# Side-chain changes in a minibinder against a polyphosphate kinase domain

The target is a polyphosphate kinase N-terminal domain protein from Acinetobacter sp. 1564232: MTSWPTLASSNQHNLETYINRELSLLEFHKRVLAQAKDIEHPLLERLNFLIIFSRNLDEFFEIRVASLIQKISLMSQATGPEGLPLVEVLKQISKNAHEAVEEQYKILNYTLLPQLQGYGVHLALLQIG

The starting design is a 66-residue minibinder: MVEEFLLEEELSFAESNLPLLEIILPFIEPLEEHNPDKEAVKRLKKNVKKRIKRPKKIIKRVKKRR

Computed backbone of the complex, before any changes:
Amino acid sequence: MTSWPTLASSNQHNLETYINRELSLLEFHKRVLAQAKDIEHPLLERLNFLIIFSRNLDEFFEIRVASLIQKISLMSQATGPEGLPLVEVLKQISKNAHEAVEEQYKILNYTLLPQLQGYGVHLALLQIG
Amino acid sequence: MVEEFLLEEELSFAESNLPLLEIILPFIEPLEEHNPDKEAVKRLKKNVKKRIKRPKKIIKRVKKRR
């Protein structure tokens, strides 16, 4: 054993080295949502990120979560490659998705809508003539 | 039941998404006239209107199953 690879050895069958694919995809969707908070984006693009997140979450449940449900129906104690029971993965998905929707509404109500209302009032006043 | 869990989650998210999309739409309308990128505003408006259809379909589908 004179030429070991670095600390990133791929020989390890360890649950901690596997990340659940559905949870990872959900985190990616949450990163899309977070773009709506980035003031370096134009306001219109920040709104678009909220809409993209809504679409992605609907598709995520319709396709990915439905697939997990089908696997559980066939084998109730099924686990993913990371060793988590799929039922536990579903519980984590539900919790994280609901928290993300709460964040989505906070971004809309407290950040984006106030700025949009300012634009709407300003634009309406300019059109009085 | 696991199948009921999926139905409840789909309905919950559709019922959240629909009001959010409907709230946004009237705020977009004033931007069309004065935004230098009028095509971006048109695309956003079209996307919002298209996105409203999906939650409505989901709500109808889930309620039919019950």
């Amino acid at each position: 054993m004179t030429s070991w690879p670095t600390l990133a050895s791929s020989n390890q069958h360890n649950l901690e080295t596997y990340i659940n694919r559905e949870l990872s995809l959900l985190e990616f969707h949450k990163r899309v949502l977070a773009q709506a908070k980035d003031i370096e984006h134009p306001l219109l693009e920040r709104l678009n990120f909220l809409i993209i997140f809504s679409r992605n979450l609907d598709e995520f449940f319709e396709i990915r979560v439905a697939s997990l449900i089908q696997k559980i129906s066939l084998m109730s104690q099924a686990t993913g490659p990371e060793g988590l029971p799929l039922v536990e993965v579903l519980k984590q998905i539900s919790k994280n998705a609901h928290e993300a929707v709460e964040e989505q509404y906070k971004i809309l109500n407290y950040t984006l809508l106030p700025q949009l209302q300012g634009y709407g009032v300003h634009l309406a006043l300019l059109q009085i003539g | 039941m696991v199948e009921e869990f999926l139905l409840e989650e789909e309905l919950s998210f559709a019922e959240s998404n629909l009001p959010l999309l409907e709230i946004i739409l009237p705020f977009i309308e004033p931007l069309e006239e004065h935004n230098p990128d009028k095509e971006a505003v048109k695309r956003l408006k079209k996307n919002v209107k298209k996105r409203i259809k999906r939650p409505k379909k989901i709500i109808k589908r889930v309620k039919k199953r019950r």

The site is largely helical. Binder helix 1 runs from target Ile69, past Phe61 and Tyr105, to Leu113 and Leu116, a hydrophobic track interrupted by polar Ser54, Asp58, Ser94 and His98. Binder helix 2 lies along target Leu44, Ile51 and Glu62.

All structures and binding outcomes here are computational predictions, not measurements. Each mutant is compared with the reference, the best design so far.

## E9Q and L44I

With E9Q and L44I, computed binding goes down. In the reference, binder Glu9 hydrogen-bonds to target Ser94 and His98, while binder Leu44 rests on target Leu44, Leu47 and Asn48. The mutant cannot be placed reliably; either the lost charge or the altered branching could be responsible.

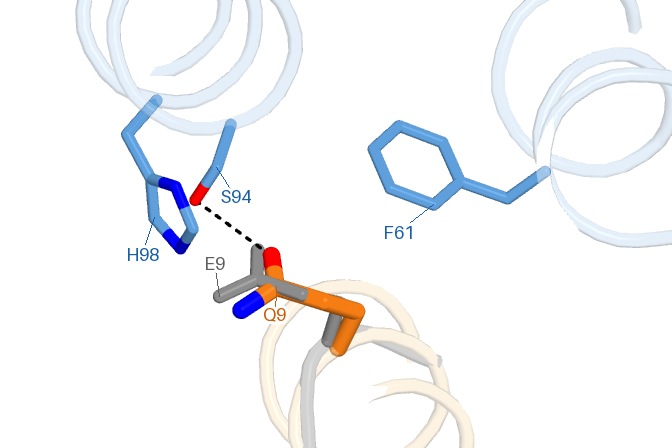
E9Q, with the old side chain gray, the new one orange, and target Phe61, Ser94 and His98 blue. These views use one predicted model apiece and draw its polar contacts as dashes; some don't hold up in repeat predictions, and the text doesn't count them.

## V2P and N17H

V2P with N17H is more likely to bind, by the model, and becomes the reference. Binder Asn17 hydrogen-bonds to target Ser54 and Asp58; histidine keeps the Asp58 bond and lies against Ser54 and Leu57. Binder Pro2 retains target Ile69 but loses valine's contact with Ile72. The histidine ring may add useful packing, though neither change is tested alone.

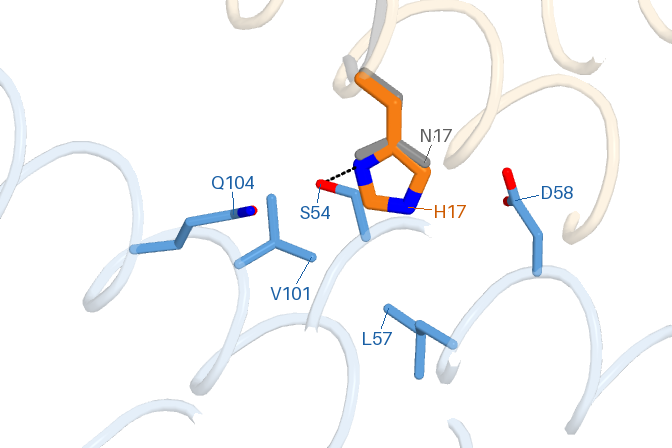
N17H beside target Ser54, Leu57, Asp58, Val101 and Gln104.

## N47L

N47L leaves computed binding about level and is not kept. On helix 2, binder Asn47 only grazes target Asn48, whereas leucine reaches Ile51. Other contacts form, but binder Ile24 loses target Leu47. Extra contacts need not improve a design.

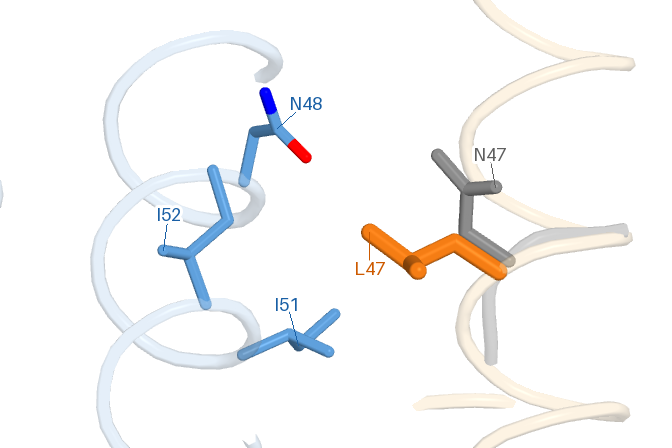
N47L near target Asn48, Ile51 and Ile52.

## L6I and F13T

Computed binding falls sharply with L6I and F13T. Binder Leu6 normally covers target Val65, Ala66 and Ile69, and binder Phe13 sits among target Leu57, Phe61, Ala97, His98 and Val101. No dependable arrangement emerges for the mutant. Small, polar threonine probably suits that mostly hydrophobic pocket poorly, although L6I may contribute.

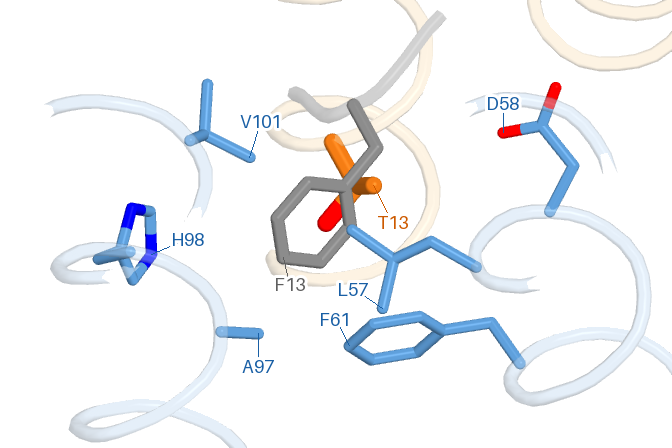
F13T among target Leu57, Phe61, His98 and Val101.

## H17R

H17R makes the design less likely to bind, by the model. Binder His17 fits against target Ser54, Leu57 and Asp58, while the mutant's placement is uncertain. Arginine's charge would complement Asp58, so its length may be the difficulty.

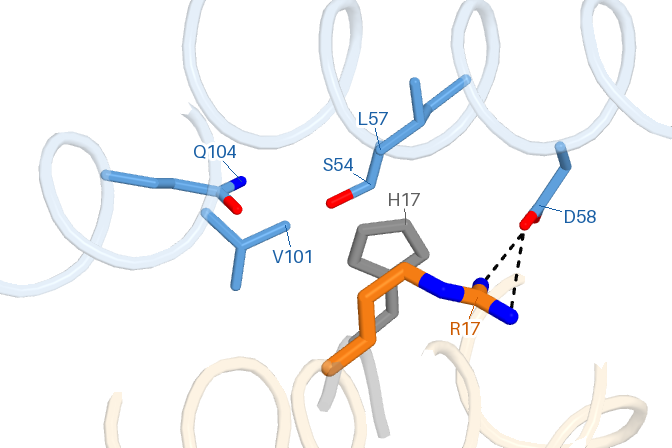
H17R with target Ser54, Leu57 and Asp58.

## F13K and I23L

F13K and I23L send computed binding far down, leaving no trustworthy complex. Lysine would bring charge into the pocket by target Leu57 and Phe61, a plausible penalty. Reshaping binder Ile23, which touches target Leu113, seems milder, but the effects cannot be separated.

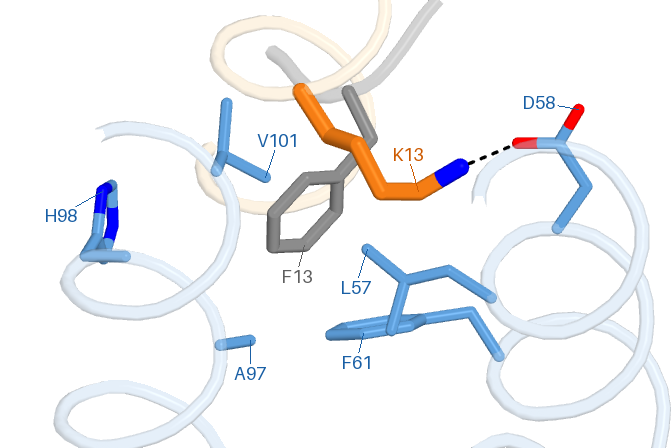
F13K facing target Leu57, Phe61, His98 and Val101.

## L6F and L20A

The mutant carrying L6F and L20A is much less likely to bind, by the model, and its position on the target is unresolved. Phenylalanine may crowd target Val65, Ala66 and Ile69. Alanine removes most of the side chain that binder Leu20 lays against target Gln104, Tyr105 and Leu108.

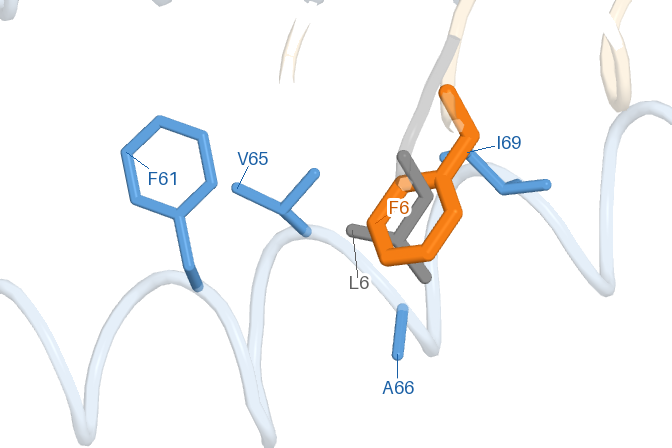
L6F beside target Phe61, Val65, Ala66 and Ile69.

## F5T and L6I

Together, F5T and L6I lower computed binding steeply, with no reliable new contacts to inspect. Threonine removes the ring that binder Phe5 sets against target Leu90 and Ser94. Both replacements branch near the backbone, which helices generally disfavor. L6I now features in two large losses, making it suspect without isolating it.

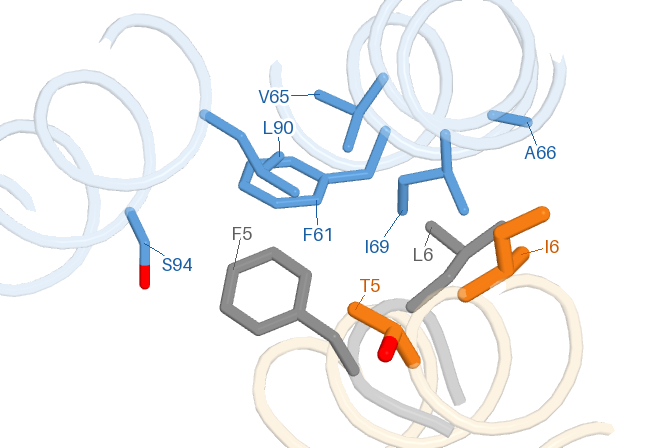
L6I and F5T with target Val65, Ala66, Ile69, Leu90 and Ser94.

## F27Y and R54K

Computed binding goes up with F27Y and R54K, and both carry forward. Binder Tyr27 preserves phenylalanine's packing against target Leu113, Leu116 and Gln117 and adds a hydrogen bond to Gln117. Binder Lys54 maintains arginine's salt bridge to target Glu62. The added bond is a plausible cause, though R54K may also help.

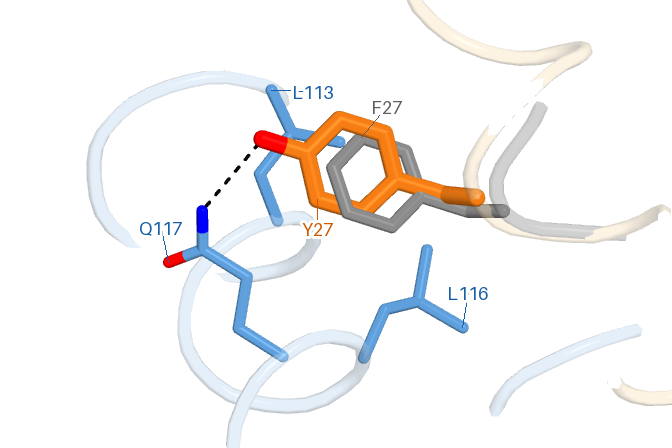
F27Y against target Leu113, Leu116 and Gln117.

## Y27K and L31V

By the model, Y27K with L31V is far less likely to bind. Binder Lys27 still reaches target Leu113 and Leu116 but loses Gln117. Binder Val31 keeps leucine's contact with target Tyr119 and adds target Leu44. Replacing a ring with a charged chain beside leucines may be the larger cost.

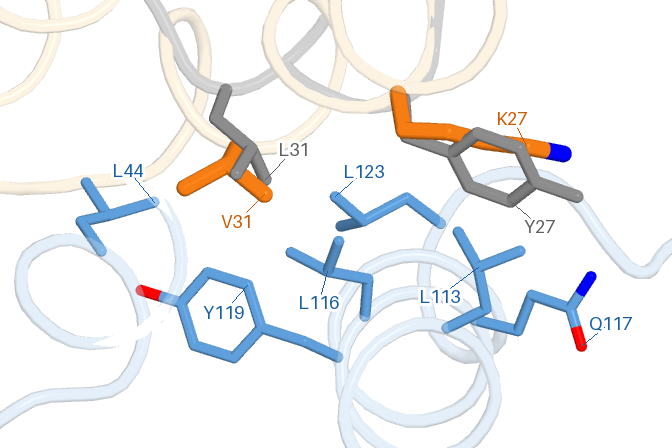
Y27K and L31V with target Leu44, Leu113, Leu116, Gln117 and Tyr119.

## P30A

P30A raises computed binding and joins the reference. Binder Pro30 has no lasting target contact, whereas alanine meets target Val121 in a loop. Binder Tyr27 also gains target Leu123, although some contacts elsewhere disappear. Alanine restores the backbone hydrogen-bond donor that proline lacks, which may steady helix 1.

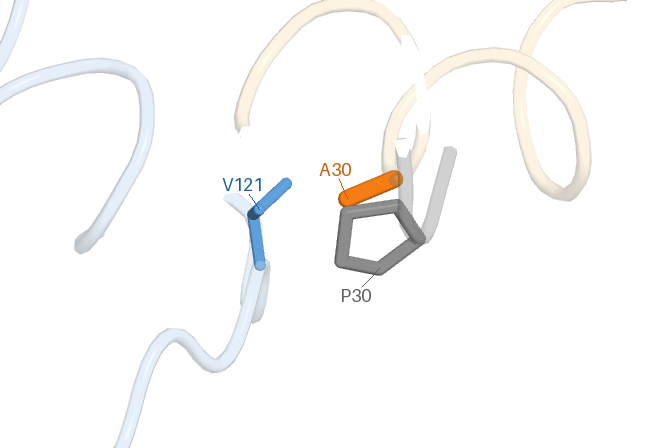
P30A next to target Val121.

## F13I and S16K

With F13I and S16K, the design is more likely to bind, by the model, and both are kept. Binder Ile13 holds target Leu57 and Phe61 but gives up Ala97, His98 and Val101. Binder Lys16 keeps serine's backbone hydrogen bond to target Tyr105, touches Val101 and hydrogen-bonds to His98. The pair appears to share the surface that phenylalanine covered.

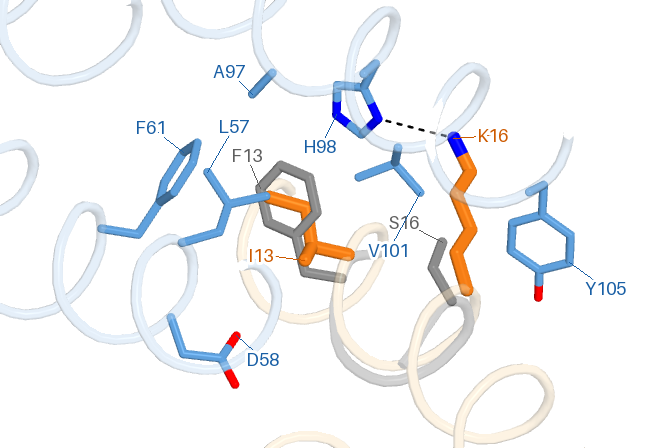
F13I and S16K among target Leu57, Phe61, His98, Val101 and Tyr105.

## F5M

F5M brings computed binding down. Binder Phe5 lies on target Leu90 and Ser94, but methionine settles on Ile69 instead, and binder Glu9 loses its hydrogen bond to target His98. This local rearrangement may explain the decline.

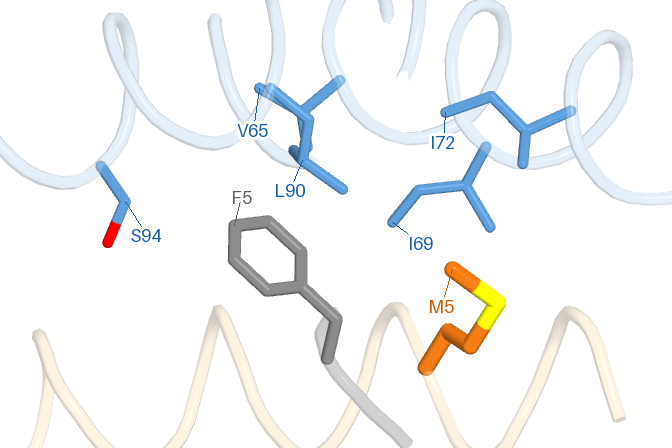
F5M near target Ile69, Leu90 and Ser94.

## F5E and E9D

F5E with E9D is about as likely to bind as the reference, by the model, so neither is adopted. Binder Glu5 makes no stable contact. Binder Asp9 still touches target Phe61 and hydrogen-bonds to Ser94, but now merely rests against His98. The contacts do not clearly explain why losing binder Phe5 is tolerated here.

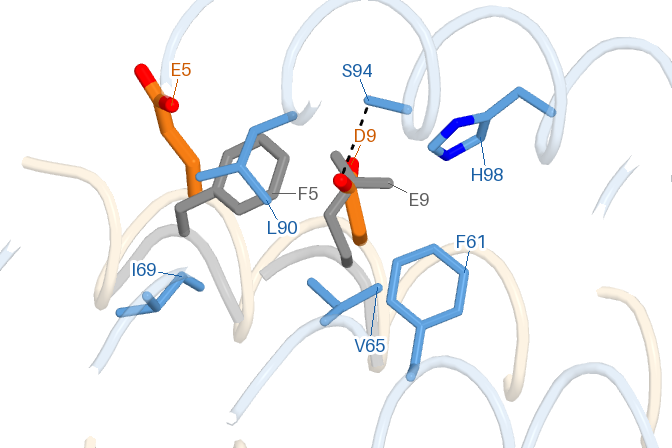
E9D and F5E with target Phe61, Leu90, Ser94 and His98.

## E3L and I58E

E3L and I58E produce a large drop in computed binding. Binder position 3 only brushes target Ile69 before and after, and binder position 58 loses a marginal contact with target Asp58. These contacts explain little, though the new glutamate might be repelled by target Asp58 and Glu62.

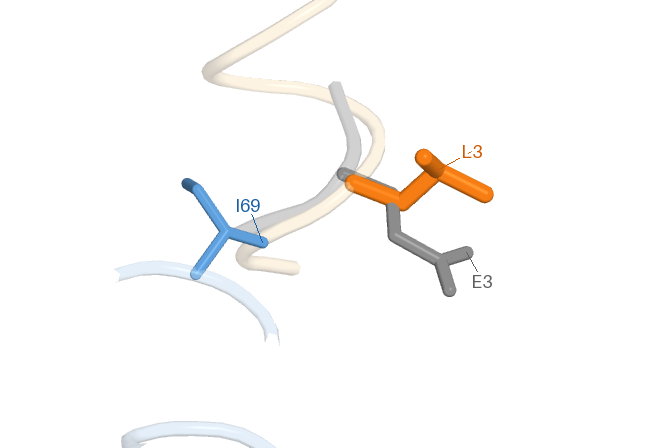
E3L beside target Ile69.

## S12N and A30L

The model rates S12N with A30L less likely to bind. At binder position 12, asparagine turns a glancing contact with target His98 into a hydrogen bond, while binder Lys16 loses its own bond there. Binder Leu30 meets target Leu123 instead of Val121. Competition for His98 or excess bulk by the loop could be responsible.

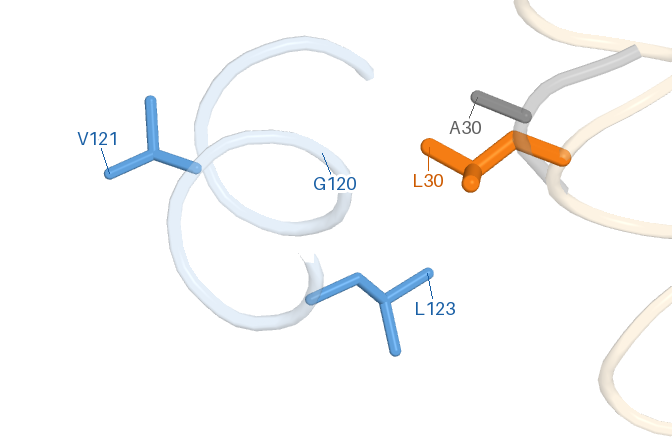
A30L by target Gly120, Val121 and Leu123.

## P19I and L44F

Computed binding rises with P19I and L44F, giving a new reference. Binder Ile19 rests on target Tyr105, which proline only skims. Binder Phe44 retains target Leu44, Leu47 and Asn48 and extends to Ile51. Broader hydrophobic coverage and removal of a helical proline could each help.

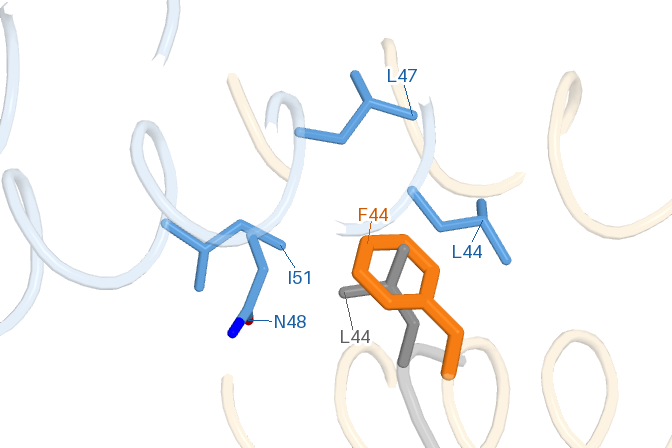
L44F against target Leu44, Leu47, Asn48 and Ile51.

## I24V and A30G

I24V and A30G reduce computed binding. Binder Ile24 spans target Leu47, Ile51 and Leu108, whereas valine reaches only Leu47. Binder Gly30 loses alanine's now faint contact with target Val121. Thinner packing or a more flexible helix may account for the loss.

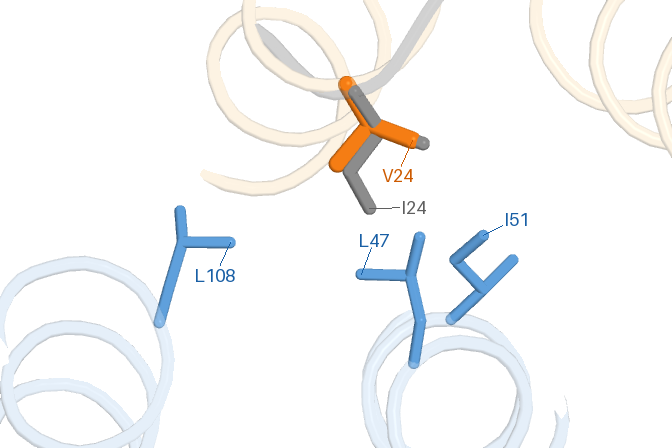
I24V among target Leu47, Ile51 and Leu108.

## The final design

The best design combines V2P, F13I, S16K, N17H, P19I, F27Y, P30A, L44F and R54K. By the model, it is far more likely to bind than the starting design, and its interface is confidently predicted.

Its sequence is: MPEEFLLEEELSIAEKHLILLEIILPYIEALEEHNPDKEAVKRFKKNVKKRIKKPKKIIKRVKKRR

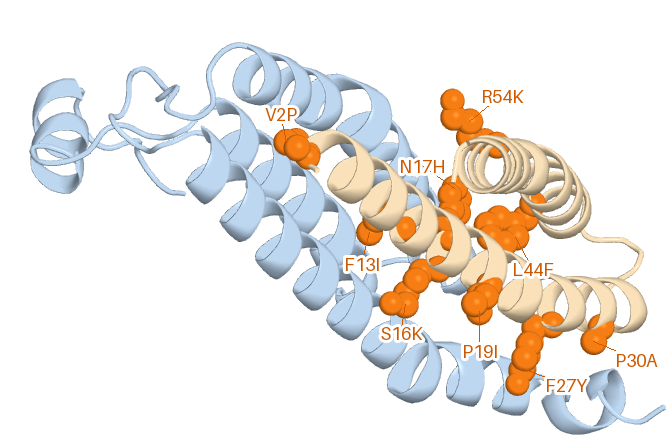
The final complex, with the target pale blue, the binder pale orange, and side chains that differ from the start as orange spheres.

## What this target wants from a binder

The predictions favor a long hydrophobic face on helix 1: binder Leu6 against target Val65, Ala66 and Ile69, a nonpolar residue 13 against Leu57 and Phe61, and sizeable aliphatic residues at 19, 20 and 24 around Tyr105, Leu108 and Ile51. Aromatic rings suit binder positions 27 and 44, and alanine suits 30.

Polar partners complete the favored interface. Binder Glu9 pairs with target Ser94 and His98, binder His17 with target Asp58, and binder Tyr27 with target Gln117. Binder Lys16 covers target Val101, while binder Lys54 and Arg61 complement target Glu62.

The predictions disfavor arginine at binder position 17 and methionine at 5. Less certainly, because the changes come in pairs, they argue against polar residues at 13, replacing Leu6, shrinking 20 or 24, lysine at 27, leucine or glycine at 30, and negative charge at 58.